# Replacements in an antibody Fv against an ACB domain-containing protein

Target, an ACB domain-containing protein: MDEKELEIRFQEAVEIASKMSQSELPQDVQLRLYAYYKQATFGTINYNNSADFDLRNAFKTNAWMQISHLSIDEAKELYTEAIHEIANSKK

Starting Fv: VH: QVQLVQSGAEVKKPGSSVKVSCKASGGTFSLYAFHWVRQAPGQGLEWMGGIDPLFRFIDYNQRFKGRVTITADESTSTAYMELSSLRSEDTAVYYCARLGRNGMGLEYADYWGQGTLVTVSS VL: DIVMTQTPLSLSVTPGQPASISCRSSQSLEDSNGVSLLHWYLQKPGQSPQLLIYFASRRASGVPDRFSGSGSGTDFTLKISRVEAEDVGVYYCMQNWQVPDTFGQGTKLEIK

Predicted complex (target, then binder):
Amino acid sequence: MDEKELEIRFQEAVEIASKMSQSELPQDVQLRLYAYYKQATFGTINYNNSADFDLRNAFKTNAWMQISHLSIDEAKELYTEAIHEIANSKK
Amino acid sequence: QVQLVQSGAEVKKPGSSVKVSCKASGGTFSLYAFHWVRQAPGQGLEWMGGIDPLFRFIDYNQRFKGRVTITADESTSTAYMELSSLRSEDTAVYYCARLGRNGMGLEYADYWGQGTLVTVSS
Amino acid sequence: DIVMTQTPLSLSVTPGQPASISCRSSQSLEDSNGVSLLHWYLQKPGQSPQLLIYFASRRASGVPDRFSGSGSGTDFTLKISRVEAEDVGVYYCMQNWQVPDTFGQGTKLEIK
């Protein structure tokens, strides 16, 4: 899978996600989507870079930290798959 | 049919406390964050803080440090904001707002209560 | 704190004419995927605020398509293509990128 194809698929998933409501989804699903998106966007959590906007919530911070081993590209792929699964199940 | 209904107007003396309620309907209460925003007469909007029952998180604007307590009661689907040591400059309309989340976990306040006027006068 | 600066603070518009409101933040509100944590609210006279635009450009449910939002980074714009009488009120931009959440000063829109 080349980098351009993954980026196109990820951007399509971000567009779907931006219109989506996840508020009624279970907590673990919401945390997983958050963590994948953050890892895909910022890479591994870095308290110096992240402290001002995302470290307010220990549950969110822990979820992001637990996937710090994923590359940005791996996180993009996992996020894309998760968004499409959720979008299809709501149909 | 999301609806946030707040408690009625209150008149308070300086140094006392007020507790404003916000009863939510039209969703699963514990899955949403609730924020409190106030508006002094003729002034703009000021964020006070919020509570997230799902992620068990409470955050406050440090301007109110030590005076604001935000809580939630899932069994009654009600959020609360208590402001202590009231001063005349705390005279304002106090709003609650519910936060929706998109597929990235990013939040936005999509529904607001009707507001509660709190008047602090001697 | 992130300072949100709106211009103008007051607008007087003839019905049917366009209106434009600017919001500038003291630091970027945009992530690397182009998502901006910038939202627009309208407070009609005697009413609670209501969401108009979220994430800079997305219209909330029930908001007419004459309202549009644009911008990125630190510079954001709300446009009304044809102002109607029901559009009167105070418009606020707001960021939730960083605690504390902060609002612009408000822009009062009146019909001339």

Residues are numbered sequentially along each chain, not by an antibody scheme. All structures and binding effects described here were predicted by computation, and none was measured.

In the starting model, CDR-H3 lay against the target helix bearing Val14, Ala17 and Ser18 and the loop that follows it. CDR-H1 met that loop at Ser23 and Glu24, while CDR-H2 reached target Gln27, Leu31, Asn57 and their neighbours. The light chain contacted a helical surface that included target Glu15, Tyr37 and Thr41.

## Heavy-chain G100Y

Predicted affinity fell with heavy-chain G100Y. Gly100, in CDR-H3, had only grazed target Ser23, and the tyrosine candidate could not be placed reliably. The loop may need glycine's small size or backbone freedom here.

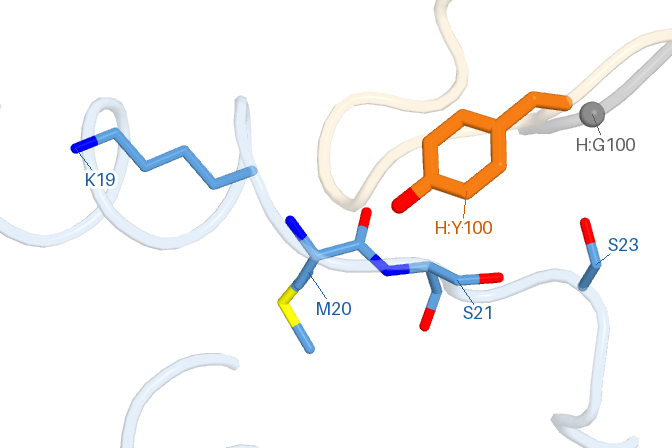
Heavy-chain G100Y near target Lys19, Met20, Ser21 and Ser23, with the old side chain gray, the new one orange and target residues blue. Throughout, dashed lines are the polar contacts of just the one model drawn; the text goes by what most predictions agree on, which may be fewer bonds.

## Heavy-chain R101Y and G103F

The candidate carrying heavy-chain R101Y and G103F ranked worse. Both CDR-H3 residues had hydrogen-bonded through their backbones, Arg101 to target Gln22 and Ser23, and Gly103 to target Ala17, Met20 and Tyr79. No dependable complex emerged. Aromatic rings could obstruct such a close backbone approach, but neither replacement was tested alone.

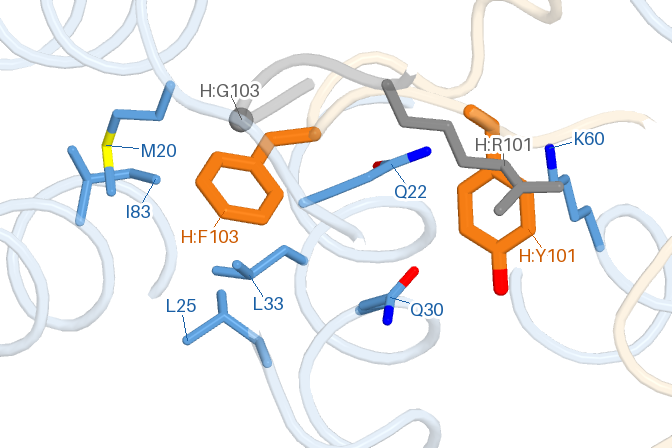
Heavy-chain R101Y and G103F with target Met20, Gln22, Leu25, Gln30 and Leu33.

## Heavy-chain M104E

Heavy-chain M104E weakened the modelled interaction. Met104 of CDR-H3 had nestled among target Val14, Ala17, Ser18 and Tyr37. The glutamate's placement was uncertain, but burying a charge in this largely nonpolar patch would probably be costly.

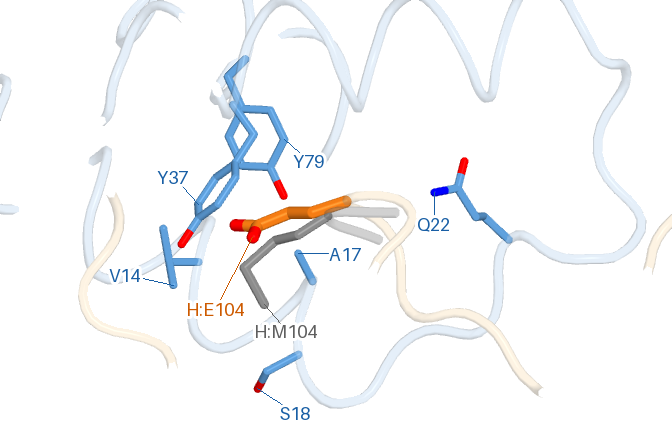
Heavy-chain M104E, overlaid on the parent's pose, with target Val14, Ala17, Ser18 and Tyr37.

## Heavy-chain N102F

With heavy-chain N102F, predicted binding was reduced. Asn102 of CDR-H3 had rested against target Ser18, its backbone hydrogen-bonded to target Gln22. The candidate had no well-defined binding mode, so a poor fit of the ring at this polar spot is only an inference.

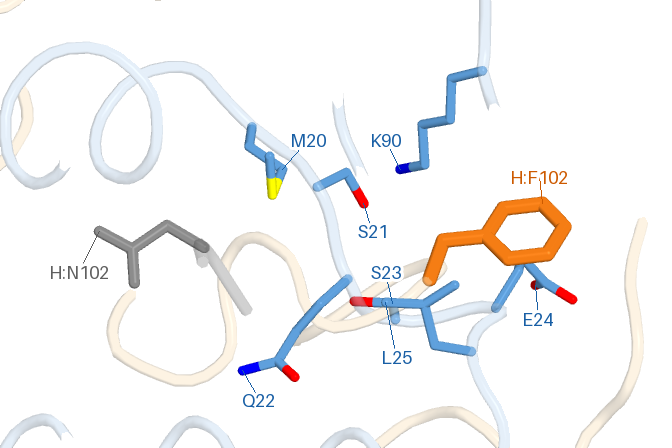
Heavy-chain N102F, overlaid on the parent's pose, beside target Met20 through Leu25.

## Heavy-chain F57S

Predicted affinity rose with heavy-chain F57S, and this candidate became the parent sequence. Phe57, in CDR-H2, had leaned on target Arg56 and Asn57, whereas serine only brushed Asn57. The diminished contact does not explain the gain, although a large hydrophobic ring may have suited these polar neighbours poorly.

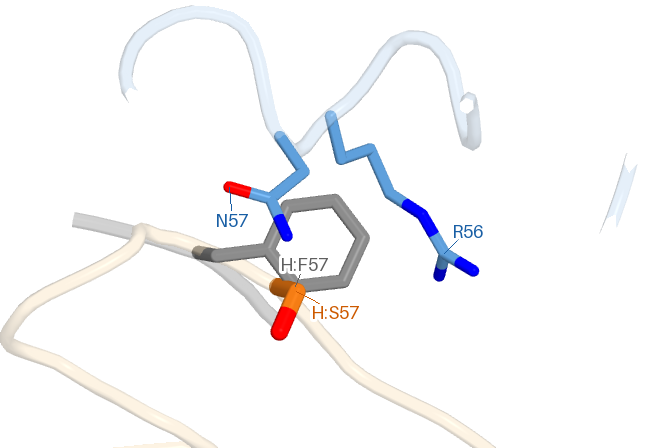
Heavy-chain F57S with target Arg56 and Asn57.

## Heavy-chain F55K

Heavy-chain F55K ranked far worse than the parent sequence. Phe55 of CDR-H2 had lain against target Leu31 and Lys60. Lysine gave no trustworthy model, but it would remove a flat hydrophobic surface and could bring a positive charge near target Lys60.

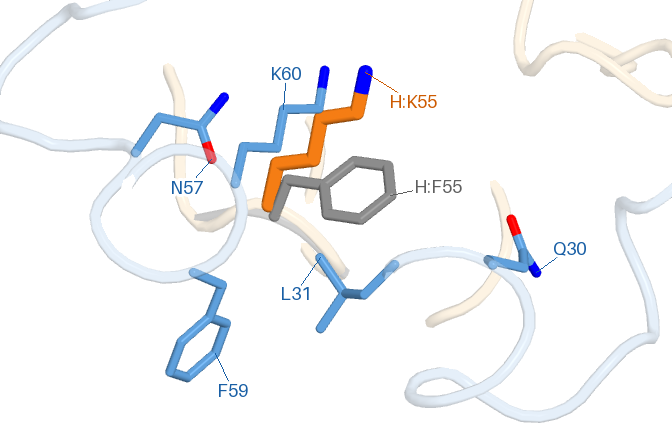
Heavy-chain F55K, overlaid on the parent's pose, with target Leu31, Asn57, Phe59 and Lys60.

## Heavy-chain G103A and light-chain R58H

Together, heavy-chain G103A and light-chain R58H improved predicted binding, and both were carried forward. Ala103 kept the backbone hydrogen bonds to target Ala17, Met20 and Tyr79, lost one that the parent made to Gln22, and added packing against Ala17 and Met20. In CDR-L2, His58 retained arginine's contacts with target Ser18 and Lys19 without the close approach of like charges at Lys19.

Hydrogen bonds also appeared from the heavy-chain Phe55 backbone to target Asn57 and from heavy-chain Asn102 to the target Ser18 backbone. A methyl group filling a small space, reduced repulsion, or both could account for the gain.

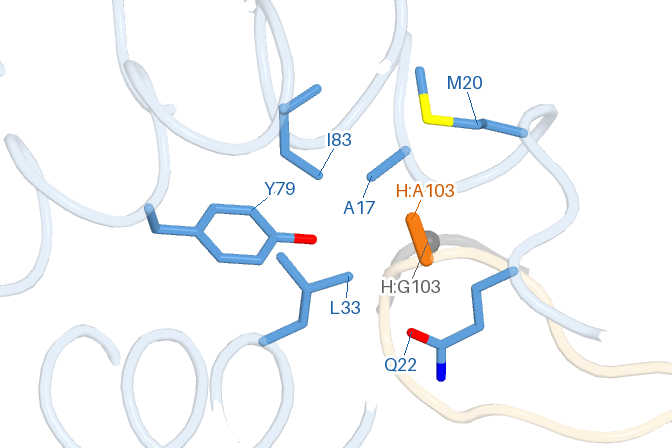
Heavy-chain G103A with target Ala17, Met20, Leu33, Tyr79 and Ile83.

## Heavy-chain F55Y

Heavy-chain F55Y left predicted binding essentially unchanged and was not adopted. Tyrosine preserved the packing against target Leu31 and Lys60 and the backbone hydrogen bond to Asn57, which it now also leaned against. The ring seemed to be what mattered, with little benefit from the hydroxyl.

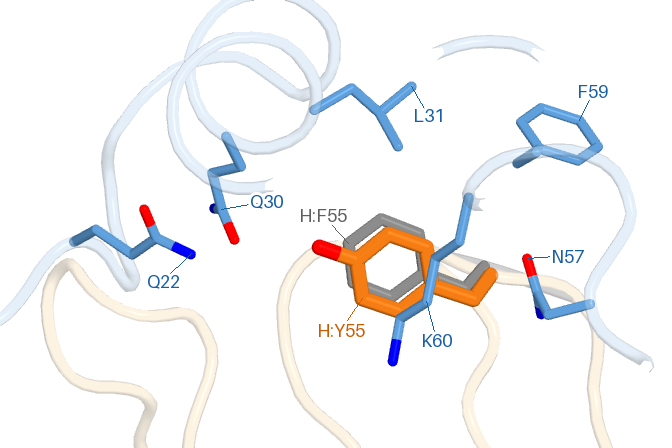
Heavy-chain F55Y with target Gln30, Leu31, Asn57 and Lys60.

## Heavy-chain N102F and light-chain S32T

Combining heavy-chain N102F with light-chain S32T made the modelled interaction far weaker. Asn102 had hydrogen-bonded to target Ser18 and Gln22, while Ser32 of CDR-L1 only skimmed target Thr41 and Phe42. The new complex was too uncertain to interpret. N102F was the likelier cause, having ranked worse alone in an earlier parent, though threonine may have contributed.

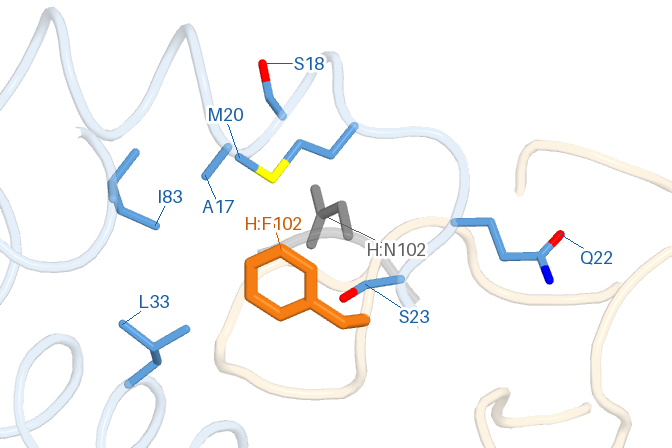
Heavy-chain N102F with target Ala17, Ser18, Met20 and Gln22.

## Heavy-chain F55I

Predicted affinity fell with heavy-chain F55I. Isoleucine contacted target Asn57 and Phe59 but gave up Leu31, Lys60 and the backbone hydrogen bond to Asn57. New contacts elsewhere, with target Gln11, Gln30 and Arg56, did not compensate. Alongside the lysine and tyrosine results, this suggested a need for an aromatic ring beyond simple hydrophobicity.

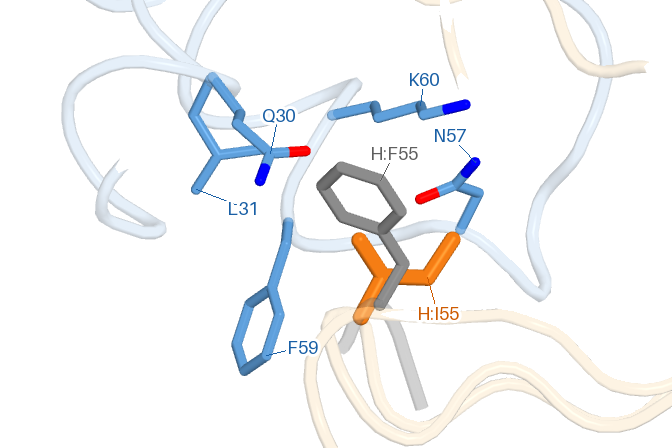
Heavy-chain F55I with target Leu31, Asn57, Phe59 and Lys60.

## Heavy-chain L31N and light-chain H58R

The candidate with heavy-chain L31N and light-chain H58R ranked better and became the parent sequence. In CDR-H1, leucine had simply rested on target Glu24. Asparagine instead hydrogen-bonded to target Gln27 and the backbone of Ser23 and Leu25, as an amide can along an exposed loop. The restored light-chain Arg58 kept histidine's contacts.

Nearby, heavy-chain Ser30 gained a hydrogen bond to target Gln27, and heavy-chain Leu54 and Phe55 reached target Gln30 and Tyr34, respectively. Heavy-chain Leu54, Phe55 and Asn102 each lost a backbone hydrogen bond. The contacts pointed toward L31N, but its effect was not isolated.

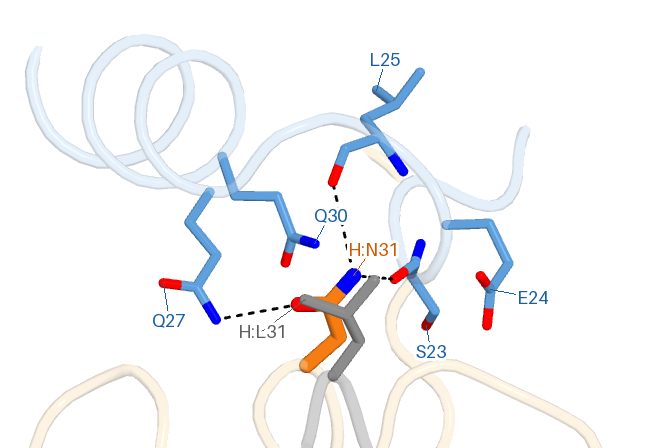
Heavy-chain L31N with target Ser23, Glu24, Leu25 and Gln27.

## Heavy-chain Y32K and R101H

Predicted binding was sharply reduced by heavy-chain Y32K with R101H. Tyr32 of CDR-H1 had covered target Ser23 and Glu24 and hydrogen-bonded to the latter, while the heavy-chain Arg101 backbone held target Gln22 and Ser23. The candidate found no convincing orientation, perhaps because both replacements disturbed the grip on the same target loop.

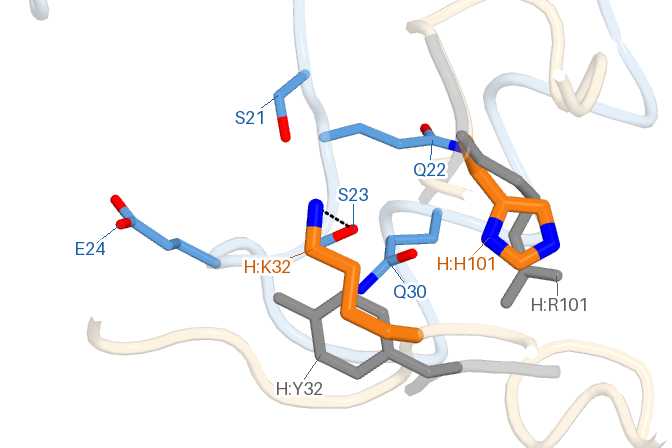
Heavy-chain Y32K and R101H with target Ser21 through Glu24 and Gln30.

## Heavy-chain G27Y and Y32H

Heavy-chain G27Y and Y32H, both in CDR-H1, together ranked worse. Gly27 had lightly touched target Glu24, and Tyr27 found no lasting partner. His32 stayed against target Ser23 but lost Glu24. Hydrogen bonds from heavy-chain Thr28 to target Glu24 and from the heavy-chain Arg101 backbone to target Ser23 also disappeared. A looser hold on this loop plausibly explained the result, whichever replacement caused it.

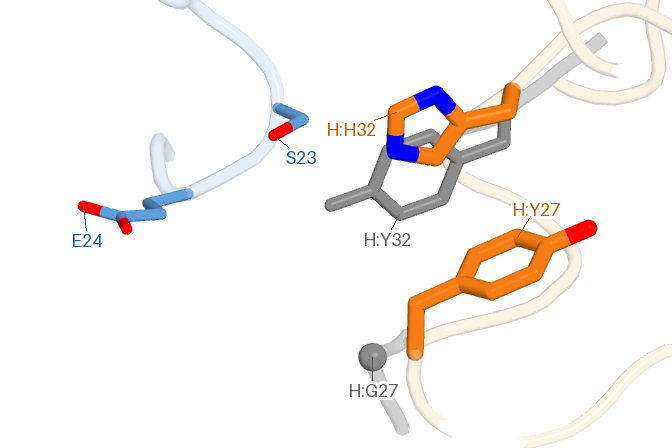
Heavy-chain G27Y and Y32H with target Ser23 and Glu24.

## Heavy-chain L106F

The modelled interaction got stronger with heavy-chain L106F, which was carried forward. Leu106 of CDR-H3 had made no consistent target contact, whereas phenylalanine settled against target Tyr37. The larger aromatic side chain probably spanned a gap that leucine could not. Heavy-chain Phe55 also regained its backbone hydrogen bond to target Asn57.

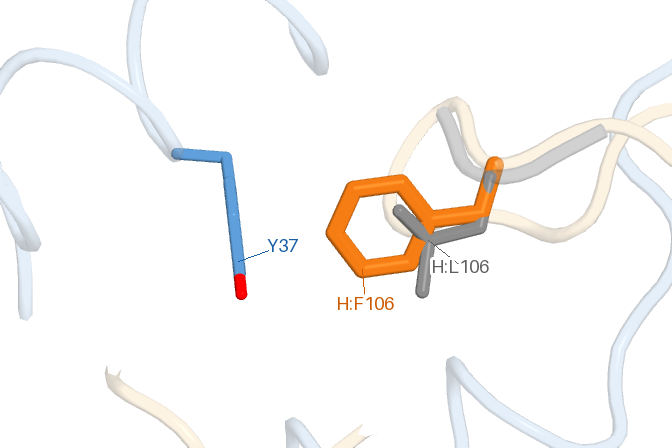
Heavy-chain L106F with target Tyr37.

## Light-chain D31L and S32T

Light-chain D31L and S32T, in CDR-L1, lowered predicted affinity. Asp31 had hydrogen-bonded to target Tyr37, which leucine's side chain cannot do, and light-chain Asn33 lost its bond to target Thr41. Threonine, like serine, only skimmed target Thr41 and Phe42. The lost polar contacts were the likely cost, although the replacements were not separated.

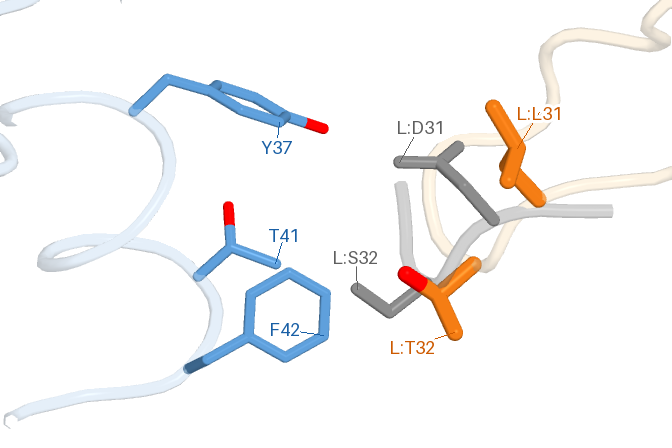
Light-chain D31L and S32T with target Tyr37, Thr41 and Phe42.

## Heavy-chain S57Q

Heavy-chain S57Q ranked about level with the parent sequence, so serine stayed. Glutamine turned a glancing contact with target Asn57 into a hydrogen bond. That bond may only have repaid the cost of displacing water and ordering a longer side chain.

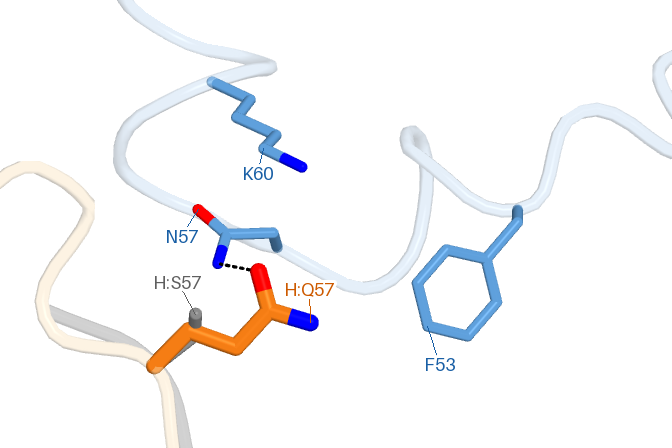
Heavy-chain S57Q with target Phe53, Asn57 and Lys60.

## Heavy-chain L31N, F57S, G103A and L106F

Best-ranked Fv: VH: QVQLVQSGAEVKKPGSSVKVSCKASGGTFSNYAFHWVRQAPGQGLEWMGGIDPLFRSIDYNQRFKGRVTITADESTSTAYMELSSLRSEDTAVYYCARLGRNAMGFEYADYWGQGTLVTVSS VL: DIVMTQTPLSLSVTPGQPASISCRSSQSLEDSNGVSLLHWYLQKPGQSPQLLIYFASRRASGVPDRFSGSGSGTDFTLKISRVEAEDVGVYYCMQNWQVPDTFGQGTKLEIK

This design carried these four heavy-chain replacements and the starting light chain. It ranked far better than the starting Fv, and its interface was predicted with confidence.

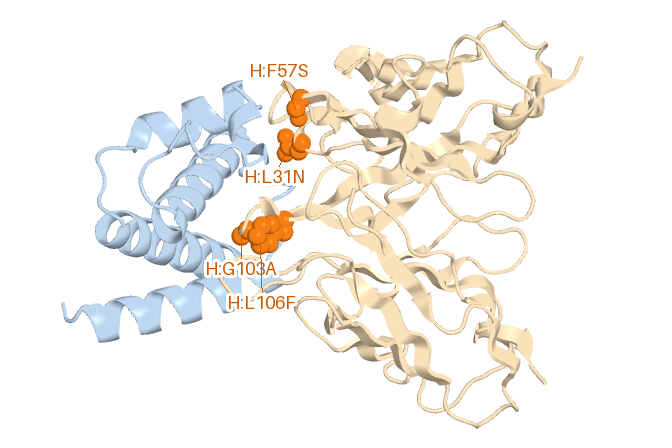
The whole final complex, with the target pale blue, the Fv pale orange and side chains that differ from the start as orange spheres.

## What the predictions favored

At the target surface around Ala17, Met20 and Tyr37, the predictions favored a close-fitting CDR-H3: backbone hydrogen bonds from heavy-chain Arg101 and Ala103, a compact amide at 102, a small residue at 103, nonpolar methionine at 104 and an aromatic ring at 106. Candidates with rings at heavy-chain 100, 102 or 103, or glutamate at 104, all ranked lower.

Target Ser23 through Gln27 was best matched by hydrogen-bonding partners, namely heavy-chain Thr28, Ser30, Asn31 and Tyr32. In CDR-H2, the models preferred an aromatic residue at 55 over lysine or isoleucine, and a polar one at 57 over phenylalanine. Light-chain Asp31 and Asn33 supplied polar contacts around target Tyr37 and Thr41. The predictions argued against replacing heavy-chain Tyr32, heavy-chain Arg101 or light-chain Asp31, though that evidence came only from paired replacements.